The target is the outer membrane lipoprotein carrier protein LolA from Myxococcota: MNAKLSRRALISSGAAGLGILALALTGRAAPAAPVDRAARRLANRLELWRTFASKSHNLLARYTSTRTSPLLVEELVESGSLAFVAPGTLVLRDDGVTGSTTRIEPGAVAIVPNDPSLPRRALPQRDEAPALRWLADHLVACLAPGDGAALTADARVEVPRGSTPRLSLMPPRDSAARALIRSVTLTFDQVGGAVIRIEIAESDGGSFTLKISDHRQEVEPEMLARVLQ

The starting binder is a nanobody: EVQLVESGGGLVQAGGSLRLSCAASGFTYGFGAMGWYRQAPGKQRVVVASIMPFMGLYYPDSVKGRFTISRDNAKNTVYLQMNSLKPEDTAVYYCAKGSGTDDGPVHWGQGTQVTVSS

Predicted starting complex, target first:
């Protein structure tokens, strides 16, 4: 639980605030009010993100995942490969037999243990679906080409201070997704704008973090096939 | 208030199977982390299965491949399927749920005895 980021509540639903505040009122007036500074930070962060994402009609990368839980004494660590293909196919495939493969496609989310001796997890169709859909939509949106509208949709948005560029997304207070997800925080490479870290803070105090590296865009379809299958 | 009620324990022959159930109530978090622990006489309580949000399944090596945790959200119930049981699996089995905070308590059920005979 991170209580120190109270100013997260100041930004909701993304970039619409900039257009409402500055351009409607003055056009050429004195420097903008404090709200304009928050909107400017968001716009700058989305511009950094677009630098990389605009070319991600496909993406191949490596990850290390770390899971913590109040029920576990030690962290769970896995390594794997990530493949994304526009408009919305995302696969996270853990290397090890002890891990899982997560597939997100239009209309479908599946999490399958890599160990064939373990039972397949049922698809989240009812109570889990709204929360997993919110997460899936934002994971896809942060890797896909776009202008940021999908990335900030249905979310309260915060741009955390600090030396490393980040963007935090929180389900709205009345959203079913809050039963599972407190926030998703993206960390970007300062120069190229690639998403290098995704931290999911869970509502029960646990966390799931992906550290992403070795990003390759515009790769031949054959290079993606092993991960996508 | 979180309430966890285990059932399904009993006496079973080695090599047999048993399914434990944990009926959960009194929380609004939906699918927060839940798990099964066991405590043999004179030993510490240890995790044997955990189901966590988003991709989260965990089993220690001692039970991997033999034990399976699952969740029925409509019934707000978590299960532990235990196959190929060994005398070493004899213990009191507890259902557990995290509180939703780093320092918050783990909520425990009252436990159910599993005894595996030779």
């Amino acid at each position: 639980m991170n209580a120190k980021l109270s100013r997260r509540a100041l930004i909701s639903s993304g970039a619409a605030g900039l257009g409402i505040l500055a351009l409607a009122l003055t056009g050429r007036a004195a420097p903008a009010a404090p709200v304009d500074r928050a909107a400017r930070r968001l716009a700058n962060r989305l511009e950094l993100w677009r630098t990389f994402a605009s070319k991600s009609h496909n993406l191949l990368a490596r990850y290390t995942s770390t899971r913590t839980s109040p029920l576990l004494v030690e962290e769970l660590v896995e390594s794997g490969s990530l493949a994304f293909v526009a408009p919305g196919t995302l696969v996270l495939r853990d290397d090890g037999v002890t891990g899982s493969t997560t597939r997100i496609e239009p209309g479908a989310v599946a999490i399958v243990p890599n160990d064939p001796s373990l039972p397949r997890r049922a698809l989240p169709q009812r109570d889990e679906a709204p929360a997993l859909r919110w997460l899936a939509d934002h994971l896809v949106a942060c890797l896909a080409p776009g202008d940021g509208a999908a990335l900030t949709a249905d979310a309260r948005v915060e741009v955390p201070r600090g030396s490393t560029p980040r963007l935090s997304l929180m389900p709205p207070r009345d959203s079913a997704a809050r039963a599972l997800i407190r926030s998703v925080t993206l960390t970007f490479d300062q120069v190229g704008g690639a998403v290098i870290r995704i931290e999911i803070a869970e509502s029960d105090g646990g966390s799931f973090t992906l550290k992403i590296s070795d990003h390759r865009q515009e790769v031949e379809p054959e290079m993606l096939a092993r991960v996508l299958q | 208030e979180v309430q966890l009620v285990e059932s399904g324990g009993g006496l079973v022959q080695a090599g047999g199977s048993l399914r434990l159930s944990c009926a959960a109530s009194g929380f609004t978090y939906g699918f927060g982390a839940m798990g099964w622990y066991r405590q043999a006489p004179g030993k510490q309580r240890v995790v044997v299965a955990s189901i966590m949000p988003f991709m989260g399944l965990y089993y220690p090596d001692s039970v991997k491949g033999r034990f399976t945790i699952s969740r029925d959200n409509a019934k707000n119930t978590v299960y532990l399927q235990m196959n190929s049981l060994k005398p070493e699996d004899t213990a009191v089995y507890y259902c557990a749920k995290g509180s939703g905070t780093d320092d918050g308590p783990v909520h425990w059920g009252q436990g159910t005895q599993v005894t595996v005979s030779s």

The site on the target combines a loop (S69 to L72), strand residues such as R67, L76, L92 and F208, helical residues such as L135, L139 and L180, and further loop residues between P119 and A129. The nanobody initially engages it mainly through CDR2. Numbering is sequential along each chain and follows no antibody scheme. All structures and effects on binding described here are computed rather than measured.

The first variant carries M34L in CDR1, where the methionine only grazes target L71. It is predicted to bind more weakly, so the starting sequence remains the working design. No reliable pose emerges for the variant, and contacts therefore cannot explain the loss.

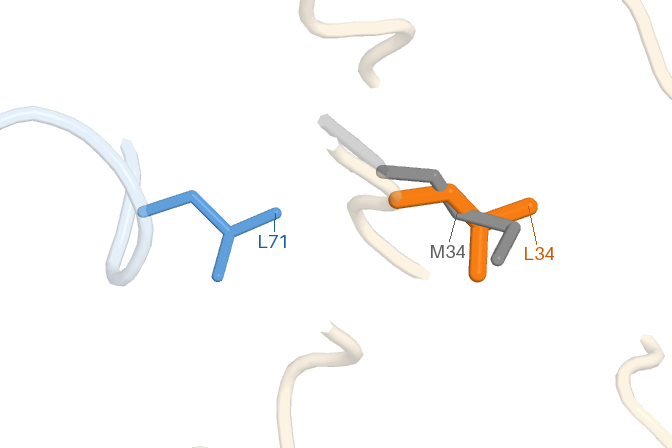
M34L is shown near target L71, with the old side chain in gray, the new one in orange and target residues in blue. Dashes in these pictures mark polar contacts in a single prediction; the text follows the consensus of the predictions, so the two can differ.

In CDR2, L57D replaces a leucine that has only marginal contact with target P113. The mutation is predicted to be advantageous and joins the working design. D57 forms a salt bridge with target R121, which also gains a backbone hydrogen bond with binder M52. Pairing the charges probably outweighs the contacts that binder A33 and M55 give up.

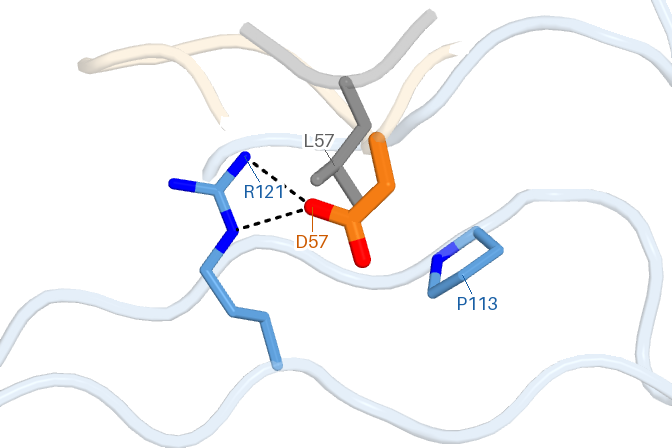
L57D is shown with target P113 and R121.

P53A alters a CDR2 proline that rests on target L180 and makes a backbone hydrogen bond to target R67. Weaker binding is predicted, and proline stays. The alanine still meets L180, but its backbone bonds to target R121 instead, while binder M52 loses target S69 and L71. The rigid proline ring may help to position its neighbour.

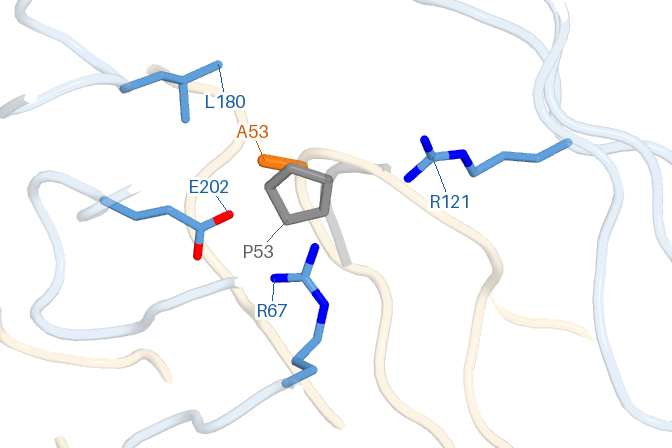
P53A is shown with target R67, R121, L180 and E202.

That neighbour changes in M52F. The methionine lies against target R67, S69, L71 and L72, with a backbone hydrogen bond to R121. This variant is predicted to bind more tightly and becomes the working design. F52 retains the packing on R67, S69 and L72, and binder D57 now also packs against R121. Since the ring gains no new partners, the benefit plausibly comes from a less flexible side chain of the right size fitting the same surface.

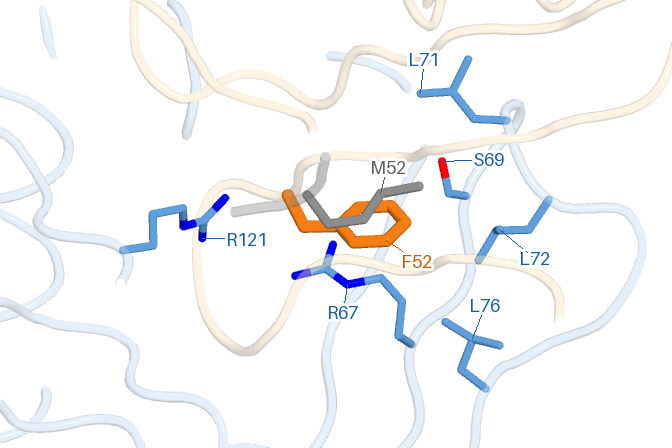
M52F is shown among target R67, S69, L71, L72, L76 and R121.

M55G removes a CDR2 side chain that touches target L92 and F208, from a residue whose backbone bonds to target R121. Predicted binding tightens, and the mutation is carried forward. G55 keeps the hydrogen bond, while binder F54 reaches L92 and binder F31 reaches target L180. Glycine may supply the room or backbone freedom that lets F54 settle against the hydrophobic strands.

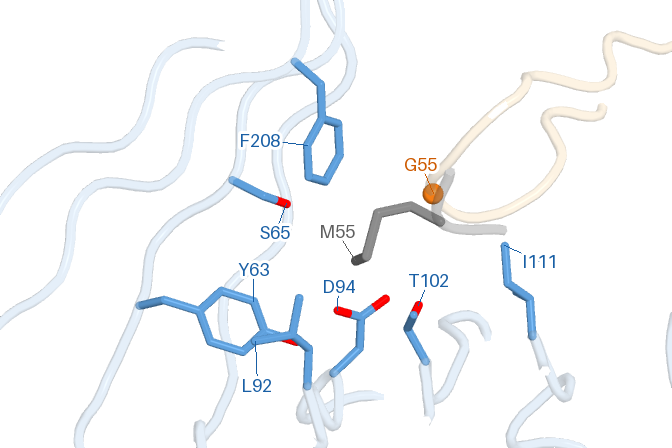
M55G is shown with target Y63, S65, L92, D94, T102, I111 and F208.

F52V puts a small branched side chain in place of the ring, which packs against target R67, S69 and L72 while the backbone, in the current working design, bonds to R121. The mutation is predicted to be severely damaging and is discarded. Valine touches only R67, and binder F31 loses target P124, A129 and L180. Valine appears too short to span the patch, and new hydrogen bonds elsewhere do not compensate.

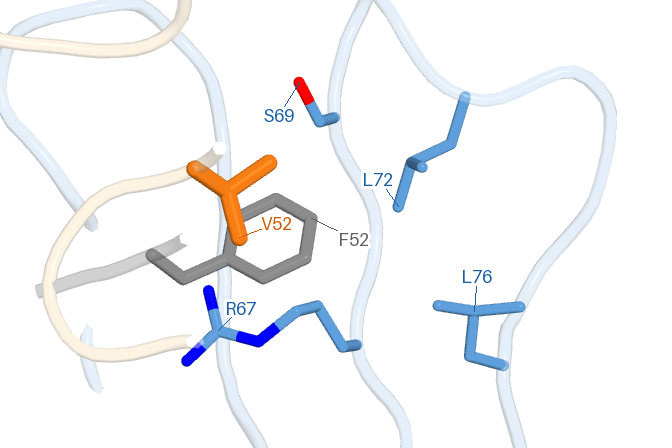
F52V is shown beside target R67, S69, L72 and L76.

Binder Y58, in CDR2, covers target L72 and L76. The Y58V variant is predicted to bind more weakly, so tyrosine is retained. Valine keeps only L76, which suggests that a larger side chain is needed to cover both leucines.

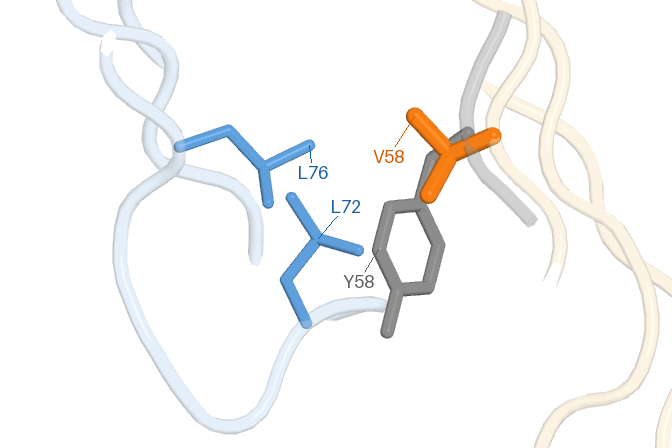
Y58V is shown with target L72 and L76.

G56N adds a polar side chain where a CDR2 glycine just brushes target S100 and I111. It is predicted to be tolerated, with no clear gain, and is not adopted. The asparagine hydrogen-bonds to target E78, D94 and S100. These bonds may only repay the cost of removing water from the polar groups.

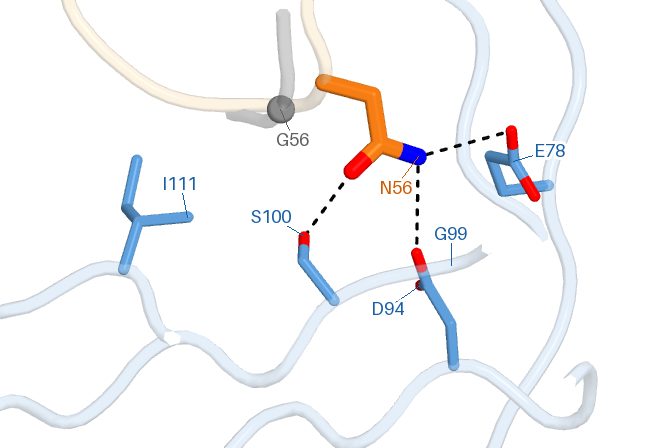
G56N is shown with target E78, D94, G99, S100 and I111.

F52G deletes the side chain that lies on target R67, S69 and L72. Far weaker binding is predicted, and the working design stands. Glycine holds no stable contact, the nanobody changes position, and binder F31 again loses its partners. As with valine, the likely cause is the loss of packing that seats CDR2.

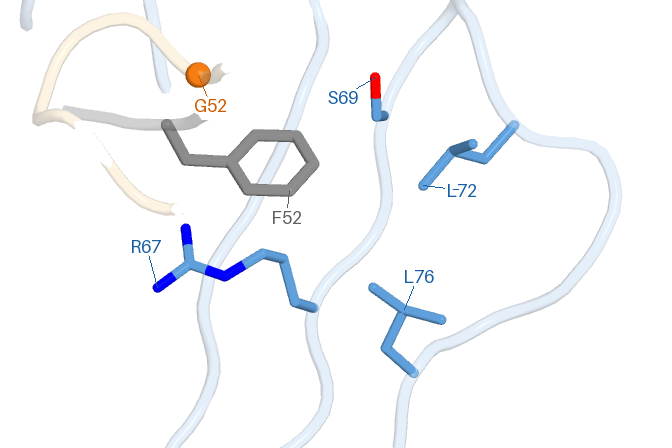
F52G is shown with target R67, S69, L72 and L76.

In CDR3, S99G replaces a serine that only skims target P70 and D204. Predicted binding is essentially unchanged, and the working design keeps serine. Glycine remains in faint contact with D204, so the hydroxyl group probably contributes little.

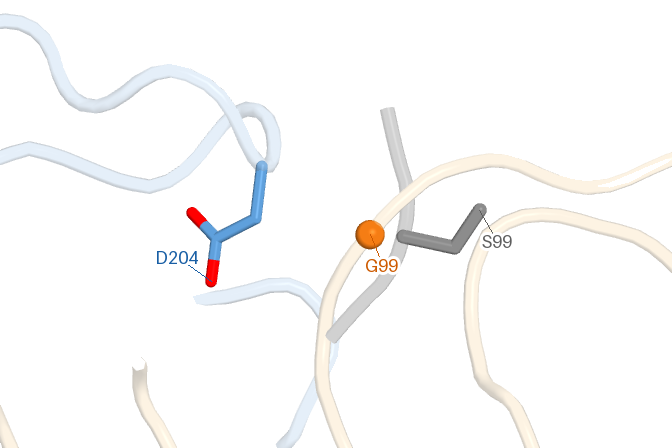
S99G is shown with target D204.

F52W offers a larger ring to the surface that phenylalanine occupies, target R67, S69 and L72. This variant is predicted to bind much more weakly and is set aside. Tryptophan keeps those partners, adds target L76 and hydrogen-bonds to S69, yet the pose moves, the backbone bond to target R121 disappears and binder F31 loses its contacts. The indole may be too bulky to fit without displacing the nanobody, so shape seems to matter more here than added contact.

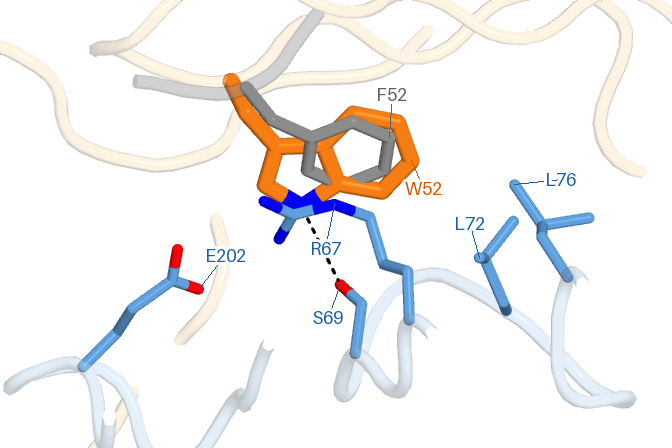
F52W is shown among target R67, S69, L72, L76 and E202.

P53R introduces a long, positively charged side chain at the proline, which by now rests against target E202. The change is predicted to be highly damaging and is not kept. R53 lies against target L180, bonds to its backbone and forms a salt bridge with target D204. Elsewhere, binder F31 loses its packing, and binder R71 pairs with target E128 but approaches the like charge of target R121. Taken with P53A, this suggests that proline preserves a loop shape worth more than the new polar contacts.

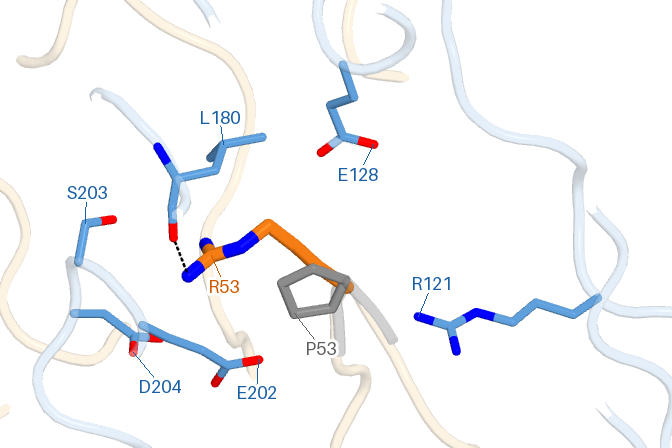
P53R is shown with target R121, E128, L180, E202, S203 and D204.

F31L exchanges the CDR1 ring that contacts target P124, A129 and L180 for an aliphatic side chain. The mutation is predicted to be tolerated but is not carried forward. Leucine retains only a light touch on L180. The packing of F31 thus appears dispensable, and its loss in earlier variants was probably a sign of altered seating more than a cause of weaker predicted binding.

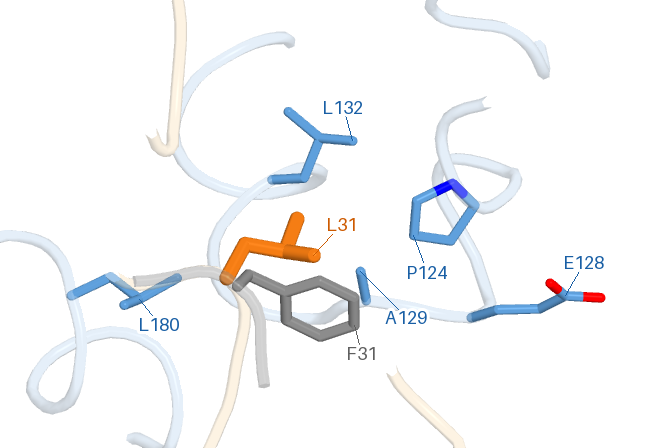
F31L is shown with target P124, E128, A129, L132 and L180.

Y29L changes another CDR1 aromatic residue, which leans on target A176 and A179. The variant is predicted to bind about as tightly as the working design, which keeps tyrosine. Leucine makes no lasting contact with the target, and binder F54 loses target I104, suggesting that neither interaction is essential.

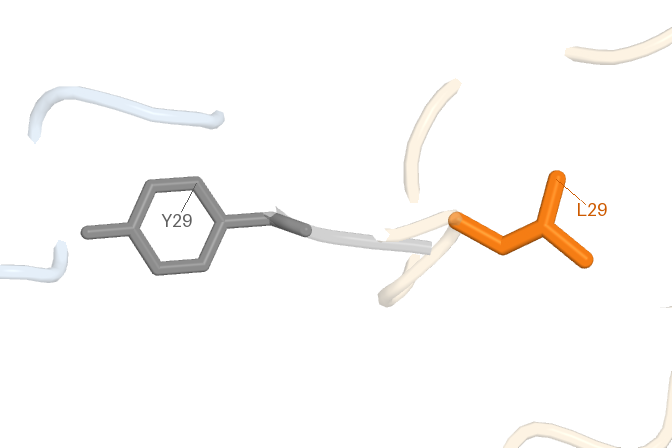
Y29L is shown with the old binder laid onto the new pose, with no target residue close enough to be drawn.

The best design combines L57D, M52F and M55G. Its interface is modelled with confidence, and it is predicted to bind far more tightly than the starting nanobody: EVQLVESGGGLVQAGGSLRLSCAASGFTYGFGAMGWYRQAPGKQRVVVASIFPFGGDYYPDSVKGRFTISRDNAKNTVYLQMNSLKPEDTAVYYCAKGSGTDDGPVHWGQGTQVTVSS

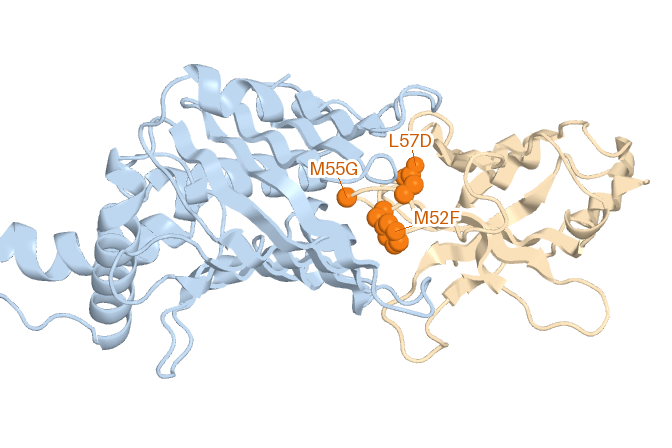
The final complex is shown with the target in pale blue, the binder in pale orange and the side chains that differ from the start as orange spheres.

The predictions favor an interface carried by CDR2. Binder position 52 suits phenylalanine, lying across target R67, S69 and L72, and position 53 suits proline. Glycine is preferred to methionine at 55, beside binder F54, which was never varied but nestles among target L92, T102, I104, L135, L139 and F208. Aspartate at 57 pairs with target R121, and a large side chain such as tyrosine at 58 covers target L72 and L76. Binder positions 29, 31, 56 and 99 each accept the one substitution tried. The changes to avoid are smaller or bulkier residues at 52, alanine or arginine at 53, valine at 58 and, for reasons that remain unclear, leucine at 34. Extra hydrogen bonds or salt bridges are not enough in themselves, and seem to help predicted binding only when the fit of CDR2 is preserved.